Minibinder design against ATP synthase subunit delta from Dellaglioa

The starting design was a 74-residue helical minibinder, modelled with its third and fourth helices lying against a helical face of the target, ATP synthase subunit delta from Dellaglioa. All structures and changes in binding described here were computed, not measured.

Target sequence: MKLDKATVANRYGEAIFEIAEEQGNIVAFSEELEELRQVFLANPQLSDVLVGAQLNLIEKQGLIKVLLKDASPIIANVIQMVFDYGRMGDMVGIIEEFERLCDVKEKVVHATVTTAIKLDDDQLEKLSAKFAERIGANKIVFNNIIDEKIIGGVVIEANNQIFDGSISSKINKVKRLLANQ

Starting binder sequence: DDDEEEIEEIIEEIEKYFNPEEQAKLKRYLKSGGSPGKLFRVLMQMYPDASPEQRKFIKKMARKLYKRMMKKAQ

The predicted pose of the binder on its target:
């Protein structure tokens, strides 16, 4: 059973990203991989030429040597591996998956959630998912603060904004509306 | 020395997580005087088709091999 190109790109991109993340090298890897991606975009035939039969092995190795120049050891080994196993047609997809994961990482939003009672991990995860969808983030990391004065509901502060869904706030809003009658 | 000891640890882990055909492939590269870079490439070639647990292990080993590649580059 053979994997499709998207799955191959996702798995390689994920693996490379996790290595870069642990080593604190995401920015450096991203810069190297973006330069490589631009080479493939500027030379649309490059992946087909490296995979196909138009060039002999010596000629292909000459092109690979150019791609490897100044590459860090791990990026050089990634390029070499992708070439050796005939997957240069997947190279752009692998890079784009790495870059997508970088974008996802940057969209991790840290927020403060104030509740009357401490939320357990399951409740925090569900709230995180729903709030992330609302604000276009992929993940919300909550710091849960307890304030018994907010009777019920939640108050979320993120990105210099306050999303106040507390019962106390709703009661005060109704009181103000009635007073203006 | 340190290289031999670390390679033996990698072999023990390979025997734990990979079937005999996969083990033979990996050990052949190690016996051919394989460098950390060569072993990294072999493991990563296997990565997309590996089971979820094998992929988790391959990533762990790839990180170790990365450290060795950085040491030899200095």
């Amino acid at each position: 059973m053979k994997l499709d190109k998207a799955t191959v790109a996702n798995r390689y991109g994920e693996a490379i990203f996790e290595i870069a993340e642990e080593q604190g090298n995401i920015v450096a890897f991203s810069e190297e991989l973006e330069e490589l991606r631009q080479v493939f975009l500027a030379n649309p035939q490059l992946s087909d030429v490296l995979v196909g039969a138009q060039l002999n092995l010596i000629e292909k190795q000459g092109l690979i040597k150019v791609l490897l120049k100044d590459a860090s050891p791990i990026i050089a080994n990634v390029i070499q591996m992708v070439f050796d196993y005939g997957r240069m047609g997947d190279m752009v997809g692998i890079i784009e998956e790495f870059e997508r994961l970088c974008d996802v990482k940057e969209k991790v939003v840290h927020a403060t959630v104030t509740t009357a009672i401490k939320l357990d991990d399951d409740q925090l995860e569900k709230l995180s998912a729903k709030f992330a969808e609302r604000i276009g983030a992929n993940k919300i990391v909550f710091n849960n603060i307890i304030d018994e004065k907010i009777i019920g509901g939640v108050v979320i502060e993120a990105n210099n904004q306050i999303f106040d869904g507390s019962i106390s706030s709703k009661i005060n809003k109704v009181k103000r509306l009635l007073a203006n009658q | 020395d340190d290289d031999e000891e670390e390679i033996e640890e990698i072999i023990e882990e390979i025997e734990k997580y990979f079937n005999p055909e996969e083990q033979a492939k990996l050990k052949r590269y190690l016996k051919s005087g394989g460098s950390p870079g060569k072993l990294f490439r072999v493991l990563m070639q296997m990565y997309p088709d590996a089971s979820p647990e094998q992929r988790k292990f391959i990533k762990k080993m790839a990180r170790k091999l990365y450290k060795r590649m950085m040491k030899k580059a200095q």

On binder helix 3, F40 rested against target I74, N77 and V78, M44 against target Y12 and M81, and Y47 against target R11 and A15. On helix 4, binder K59 and R63 formed salt bridges with target E18 and E22. Mutations always refer to the binder, and each trial was built on the best design so far, called the reference.

Trial 1 made Q45->M/A50->W/R55->W/K59->I, and in silico, affinity declined relative to the reference. The variant had no reliable pose, so its contacts were unknown. Isoleucine could not keep the salt bridge from K59 to target E18, and both bulky tryptophans replaced residues near target R11, so lost charge pairing or crowding may have contributed.

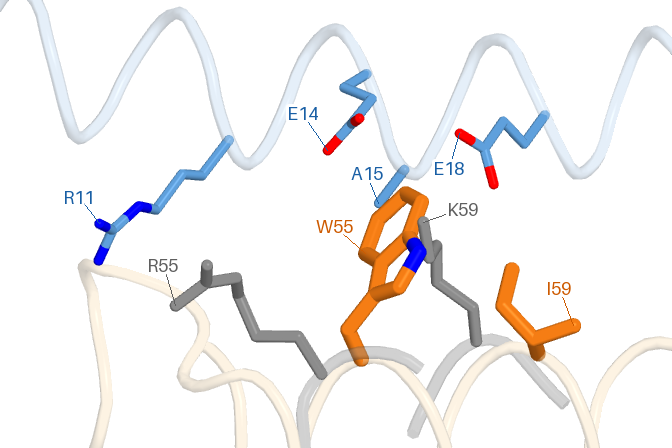
K59->I and R55->W near target R11, E14, A15 and E18, with the variant laid onto the earlier pose, old side chains gray, new ones orange and target residues blue. Dashes in these pictures mark polar contacts in a single prediction; some don't hold up in repeat predictions, and the text doesn't count them.

Trial 2, F40->N/Q45->E/Y47->H/A62->V, was predicted to bind less tightly than the reference. Its placement was also uncertain. Small, polar asparagine probably replaced F40 poorly against target I74 and V78, and histidine may have fallen short of the hydrogen bond from Y47 to target E14.

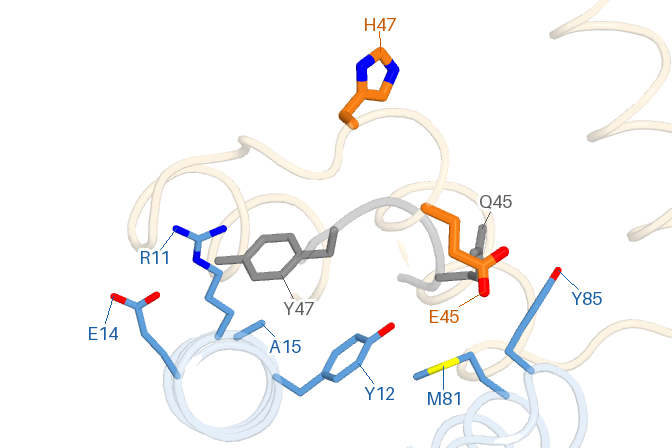
Y47->H and Q45->E overlaid on the earlier pose, near target R11, E14, A15 and Y85.

Trial 3 added R41->T/Q45->K/R55->Y, which was expected to weaken binding. No dependable pose emerged. R41 had hydrogen-bonded to target N77 and stretched along Q80 and M81, a span threonine was unlikely to cover.

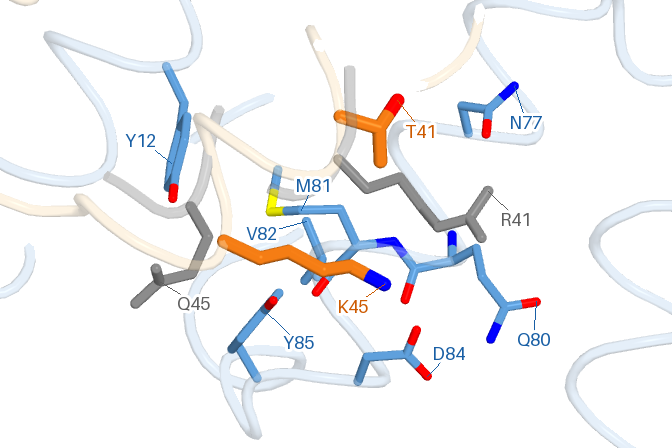
R41->T and Q45->K overlaid on the earlier pose, near target N77, Q80, M81 and Y85.

Trial 4 evaluated M44->T/Q45->E/Y47->H/M70->R, and the computed effect was unfavorable. The variant could not be placed with confidence. Threonine put a hydroxyl where M44 had met target Y12 and M81, plausibly too polar for that spot, and the Y47 ring was again replaced.

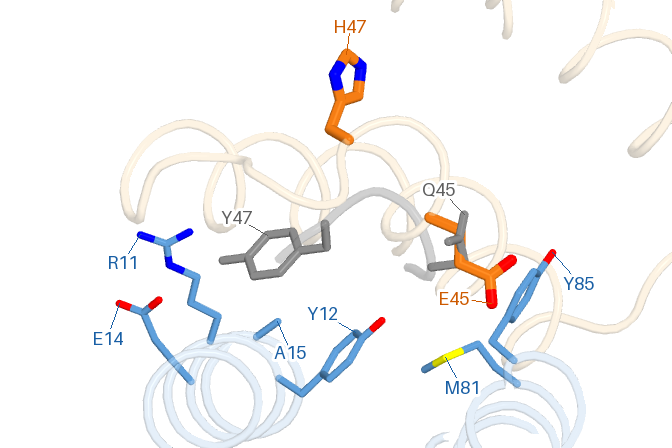
Y47->H and Q45->E overlaid on the earlier pose, near target Y12, E14, A15 and Y85.

Trial 5 made M44->A/D49->E/K59->A, and modelled affinity fell below the reference. The pose remained unresolved. The alanines removed most of the side chain that had covered target Y12 and M81, and the charge that had paired with target E18. Either loss could have mattered.

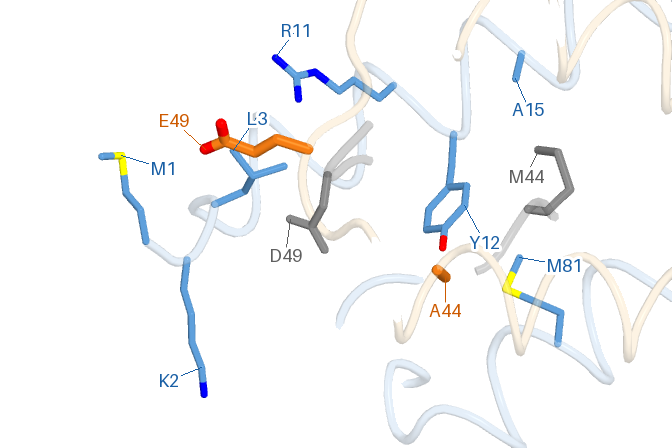
M44->A and D49->E overlaid on the earlier pose, near target L3, R11, Y12 and M81.

Trial 6, I14->V/M70->R, was predicted to bind more tightly and became the reference. Binder position 14 made no lasting target contact before or after. M70 had leaned on target P73, whereas arginine only grazed target Q23 and N25. Binder M69 took over at P73, while Y47 gained contact with target Y12 and D49 with target L3. This resettling may have helped, but neither mutation could be credited alone.

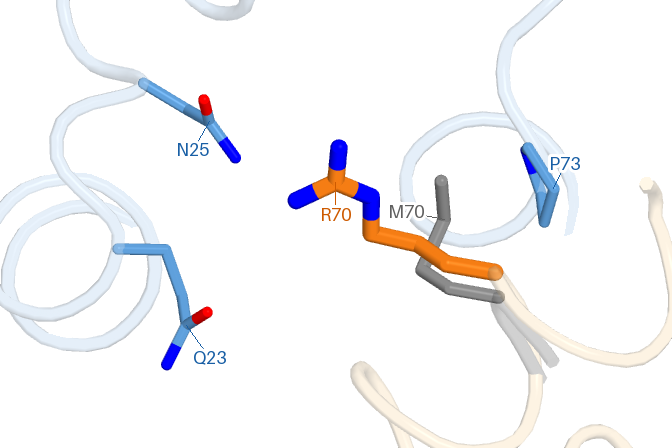
M70->R with target Q23, N25 and P73.

Trial 7 added R41->H/M44->L/K59->E/A73->K, which was expected to make binding much weaker. No trustworthy pose was found. K59 had been bridging target E14 and E18, so glutamate there probably turned attraction into repulsion. Histidine also lacked the reach of R41 along target N77, Q80 and M81.

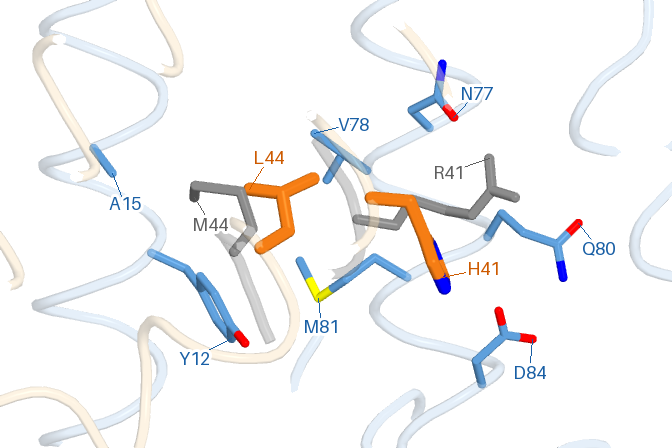
M44->L and R41->H overlaid on the earlier pose, near target Y12, N77, Q80 and M81.

Trial 8 evaluated M44->V/Q45->E/P48->I. The prediction was strongly favorable, and all three were carried forward. The binder shifted on the target. V44 left target Y12 and nestled among A15, I16, I19 and M81, while I48 lay against Y12, giving up the proline's backbone hydrogen bond to target R11. E45 added contact with target M81 and a hydrogen bond to Y85. Binder F40 and R41 both left target N77, and F40 gained target I16, A20 and F29.

Compact, nonpolar valine may have allowed closer seating on this hydrophobic surface. However, Q45->E had also appeared in two variants predicted to be weaker, so the gain could be assigned only to the combination.

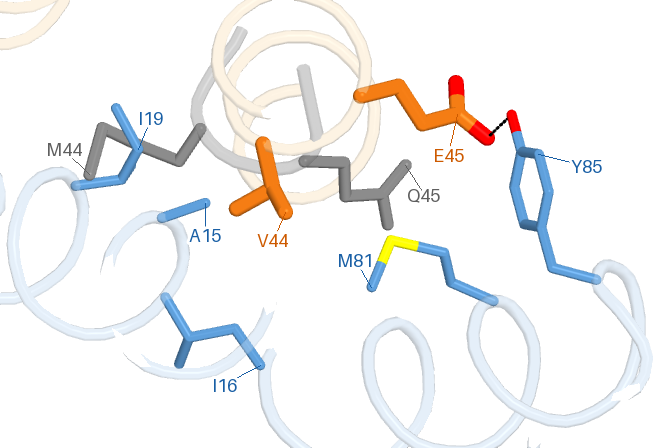
M44->V and Q45->E with target A15, I16, I19, M81 and Y85, the old binder laid onto the new pose.

Trial 9 made R41->K/K59->R/R63->K, and in silico, affinity dropped far below the reference. Every charge was preserved, yet K41 lost the salt bridge to target D84, R59 bridged target E18 but no longer E22, and K63 only brushed E22. The hydrogen bond from E45 to target Y85 also disappeared. Side-chain length and shape apparently mattered along with charge.

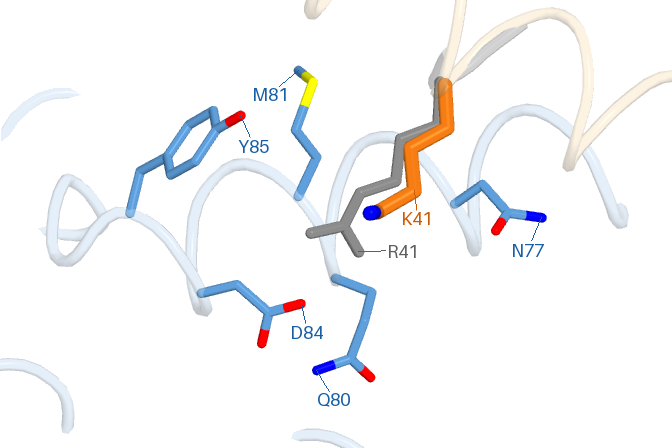
R41->K with target M81, D84 and Y85.

Trial 10, G37->A/E45->Q/K59->R/A62->P, was predicted to bind far less tightly. Its position on the target was unclear. A62 had sat against target E22 within helix 4, where proline, lacking a backbone NH, probably distorted the helix. The contacts of E45 with target Y85 and of K59 with target E18 and E22 were also at risk.

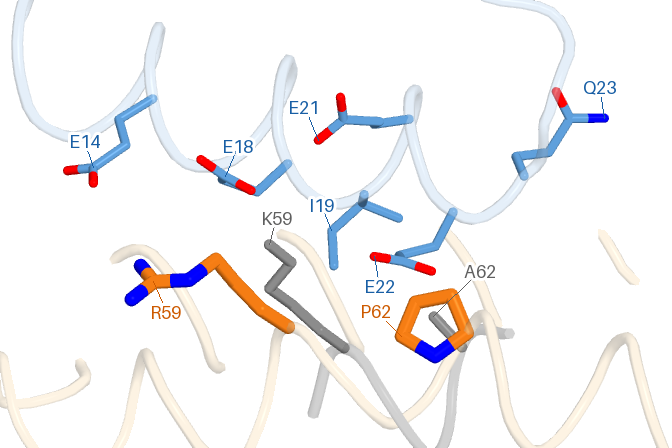
K59->R and A62->P overlaid on the earlier pose, near target E18, I19 and E22.

Trial 11 added P36->E/K38->E/Y66->F, which was expected to tighten binding, and the variant became the reference. P36 had only skimmed target I74, whereas E36 rested on it and hydrogen-bonded to target Q23. F66 kept its contact with Q23 and also reached target I19, a nonpolar neighbor that may suit a ring without a hydroxyl. Position 38 stayed at the fringe, near target N77.

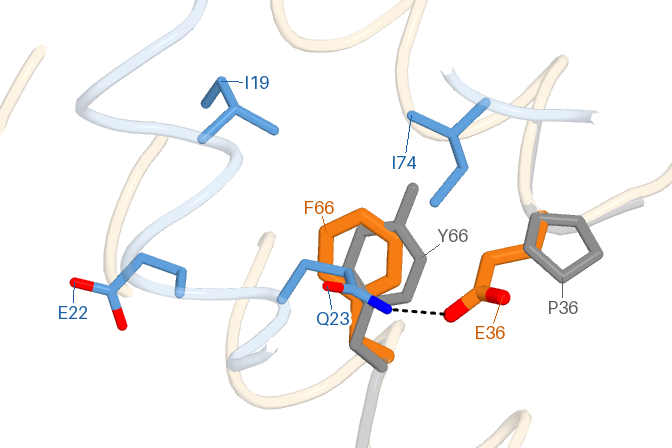
Y66->F and P36->E with target I19, Q23 and I74.

Trial 12 evaluated E36->P/E38->K/R41->Q/E45->Q, and the computed effect was strongly unfavorable. P36 lost the hydrogen bond to target Q23. Q41 exchanged target M81 and the D84 salt bridge for a hydrogen bond to N77, and Q45 touched target Y85 without hydrogen-bonding to it. Binder F40 also came away from target I74 and V78, suggesting that helix 3 had loosened.

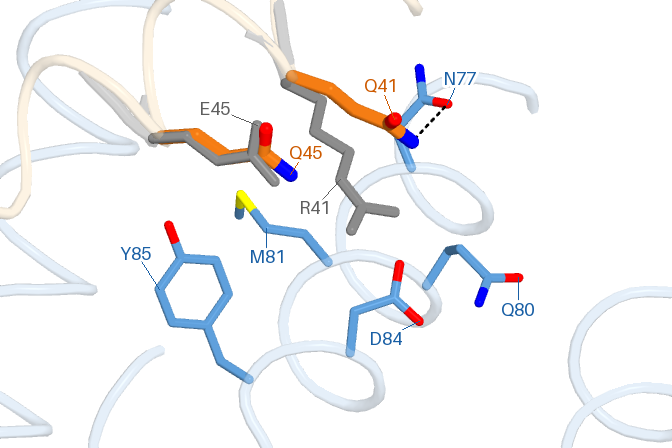
R41->Q and E45->Q with target N77, M81, D84 and Y85.

Trial 13 made I7->L/I10->L/S51->N, and modelled affinity was on par with the reference, which was retained. None of these positions, in helix 1 and a loop, engaged the target steadily before or after.

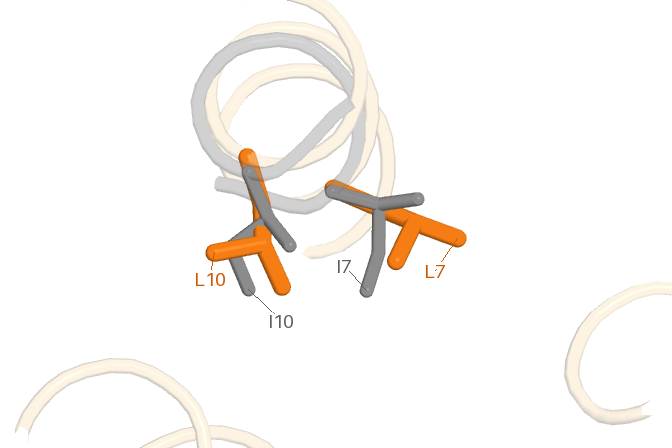
I7->L and I10->L, with no target residue close enough to be drawn.

Trial 14, S32->E/R55->K, was predicted to bind about as well as the reference and was not kept. Position 32 stayed off the interface, and lysine preserved the salt bridge from position 55 to target E14. Binder Y47 gained a hydrogen bond to E14, while K59 lost salt bridges to target E21 and E22, changes that may have offset each other.

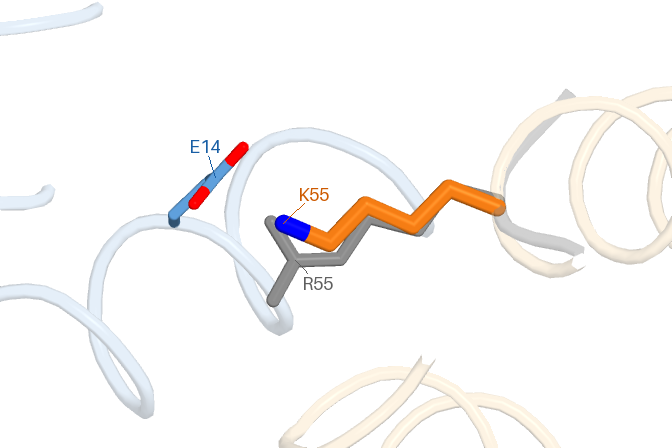
R55->K with target E14.

Trial 15 added S32->E/R55->K/M61->L/K71->R, which was expected to make binding tighter, and all four were kept. K55 again paired with target E14, and Y47 and K59 changed as in trial 14. That comparison pointed to M61->L and K71->R, singly or together, but neither had a steady target contact, so the contacts did not explain the gain.

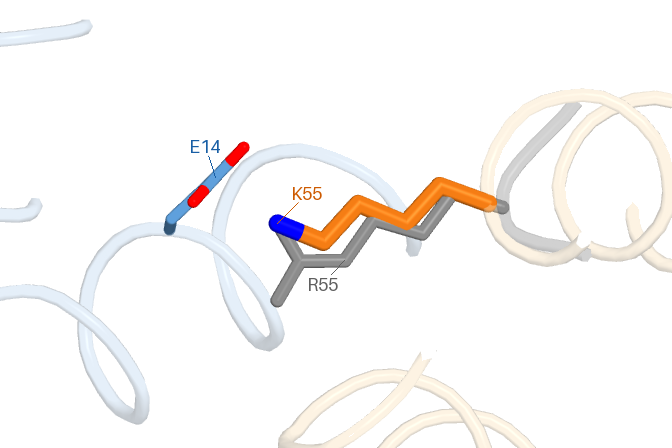
R55->K beside target E14.

Trial 16 evaluated E36->I/F40->Q/R41->T, and the prediction was unfavorable. F40 had been surrounded by target I16, I19, A20, F29, I74 and V78. Glutamine kept only F29 of these and hydrogen-bonded to target Q23 instead, probably leaving the hydrophobic pocket underfilled. I36 could not hydrogen-bond to Q23, and T41 lost target M81 and D84.

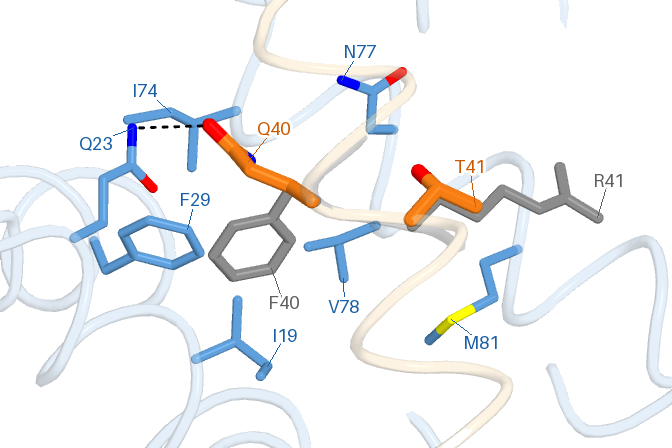
F40->Q and R41->T with target I19, Q23, F29, I74, V78 and M81.

The best design overall came from trial 15 and carried the mutations of trials 6, 8, 11 and 15. It had a confidently modelled interface and was predicted to bind far better than the starting design.

Final binder sequence: DDDEEEIEEIIEEVEKYFNPEEQAKLKRYLKEGGSEGELFRVLVEMYIDASPEQKKFIKKLARKLFKRMRRKAQ

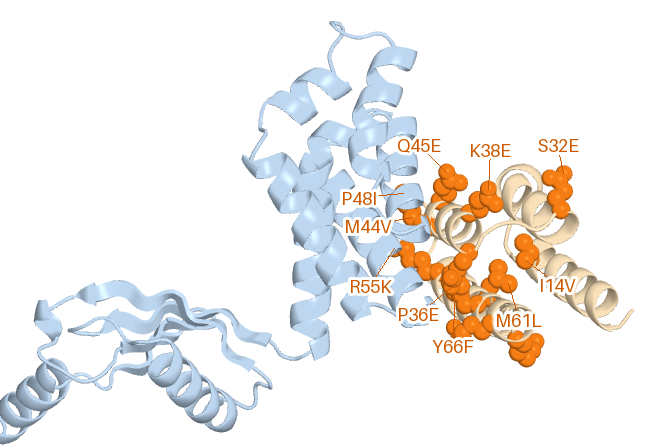
The final complex, with the target pale blue, the binder pale orange and side chains that differ from the start as orange spheres.

The predictions favored a nonpolar center, though all of these preferences rested on mutations made in groups. Binder F40 filled the pocket lined by target I16, F29, I74 and V78, compact V44 sat among target A15, I16, I19 and M81, I48 covered target Y12, and F66 met target I19. Around that center they favored specific polar partners: binder R41 for target D84, E45 for target Y85, E36 for target Q23 and Y47 for target E14. The acidic row of target E14, E18 and E22 was best matched by lysine or arginine at binder position 55, lysine at 59 and arginine at 63. The predictions argued against polar residues at 40, proline within helix 4, and replacing R41, Y47 or K59, with even charge-preserving swaps at 41, 59 and 63 faring badly together.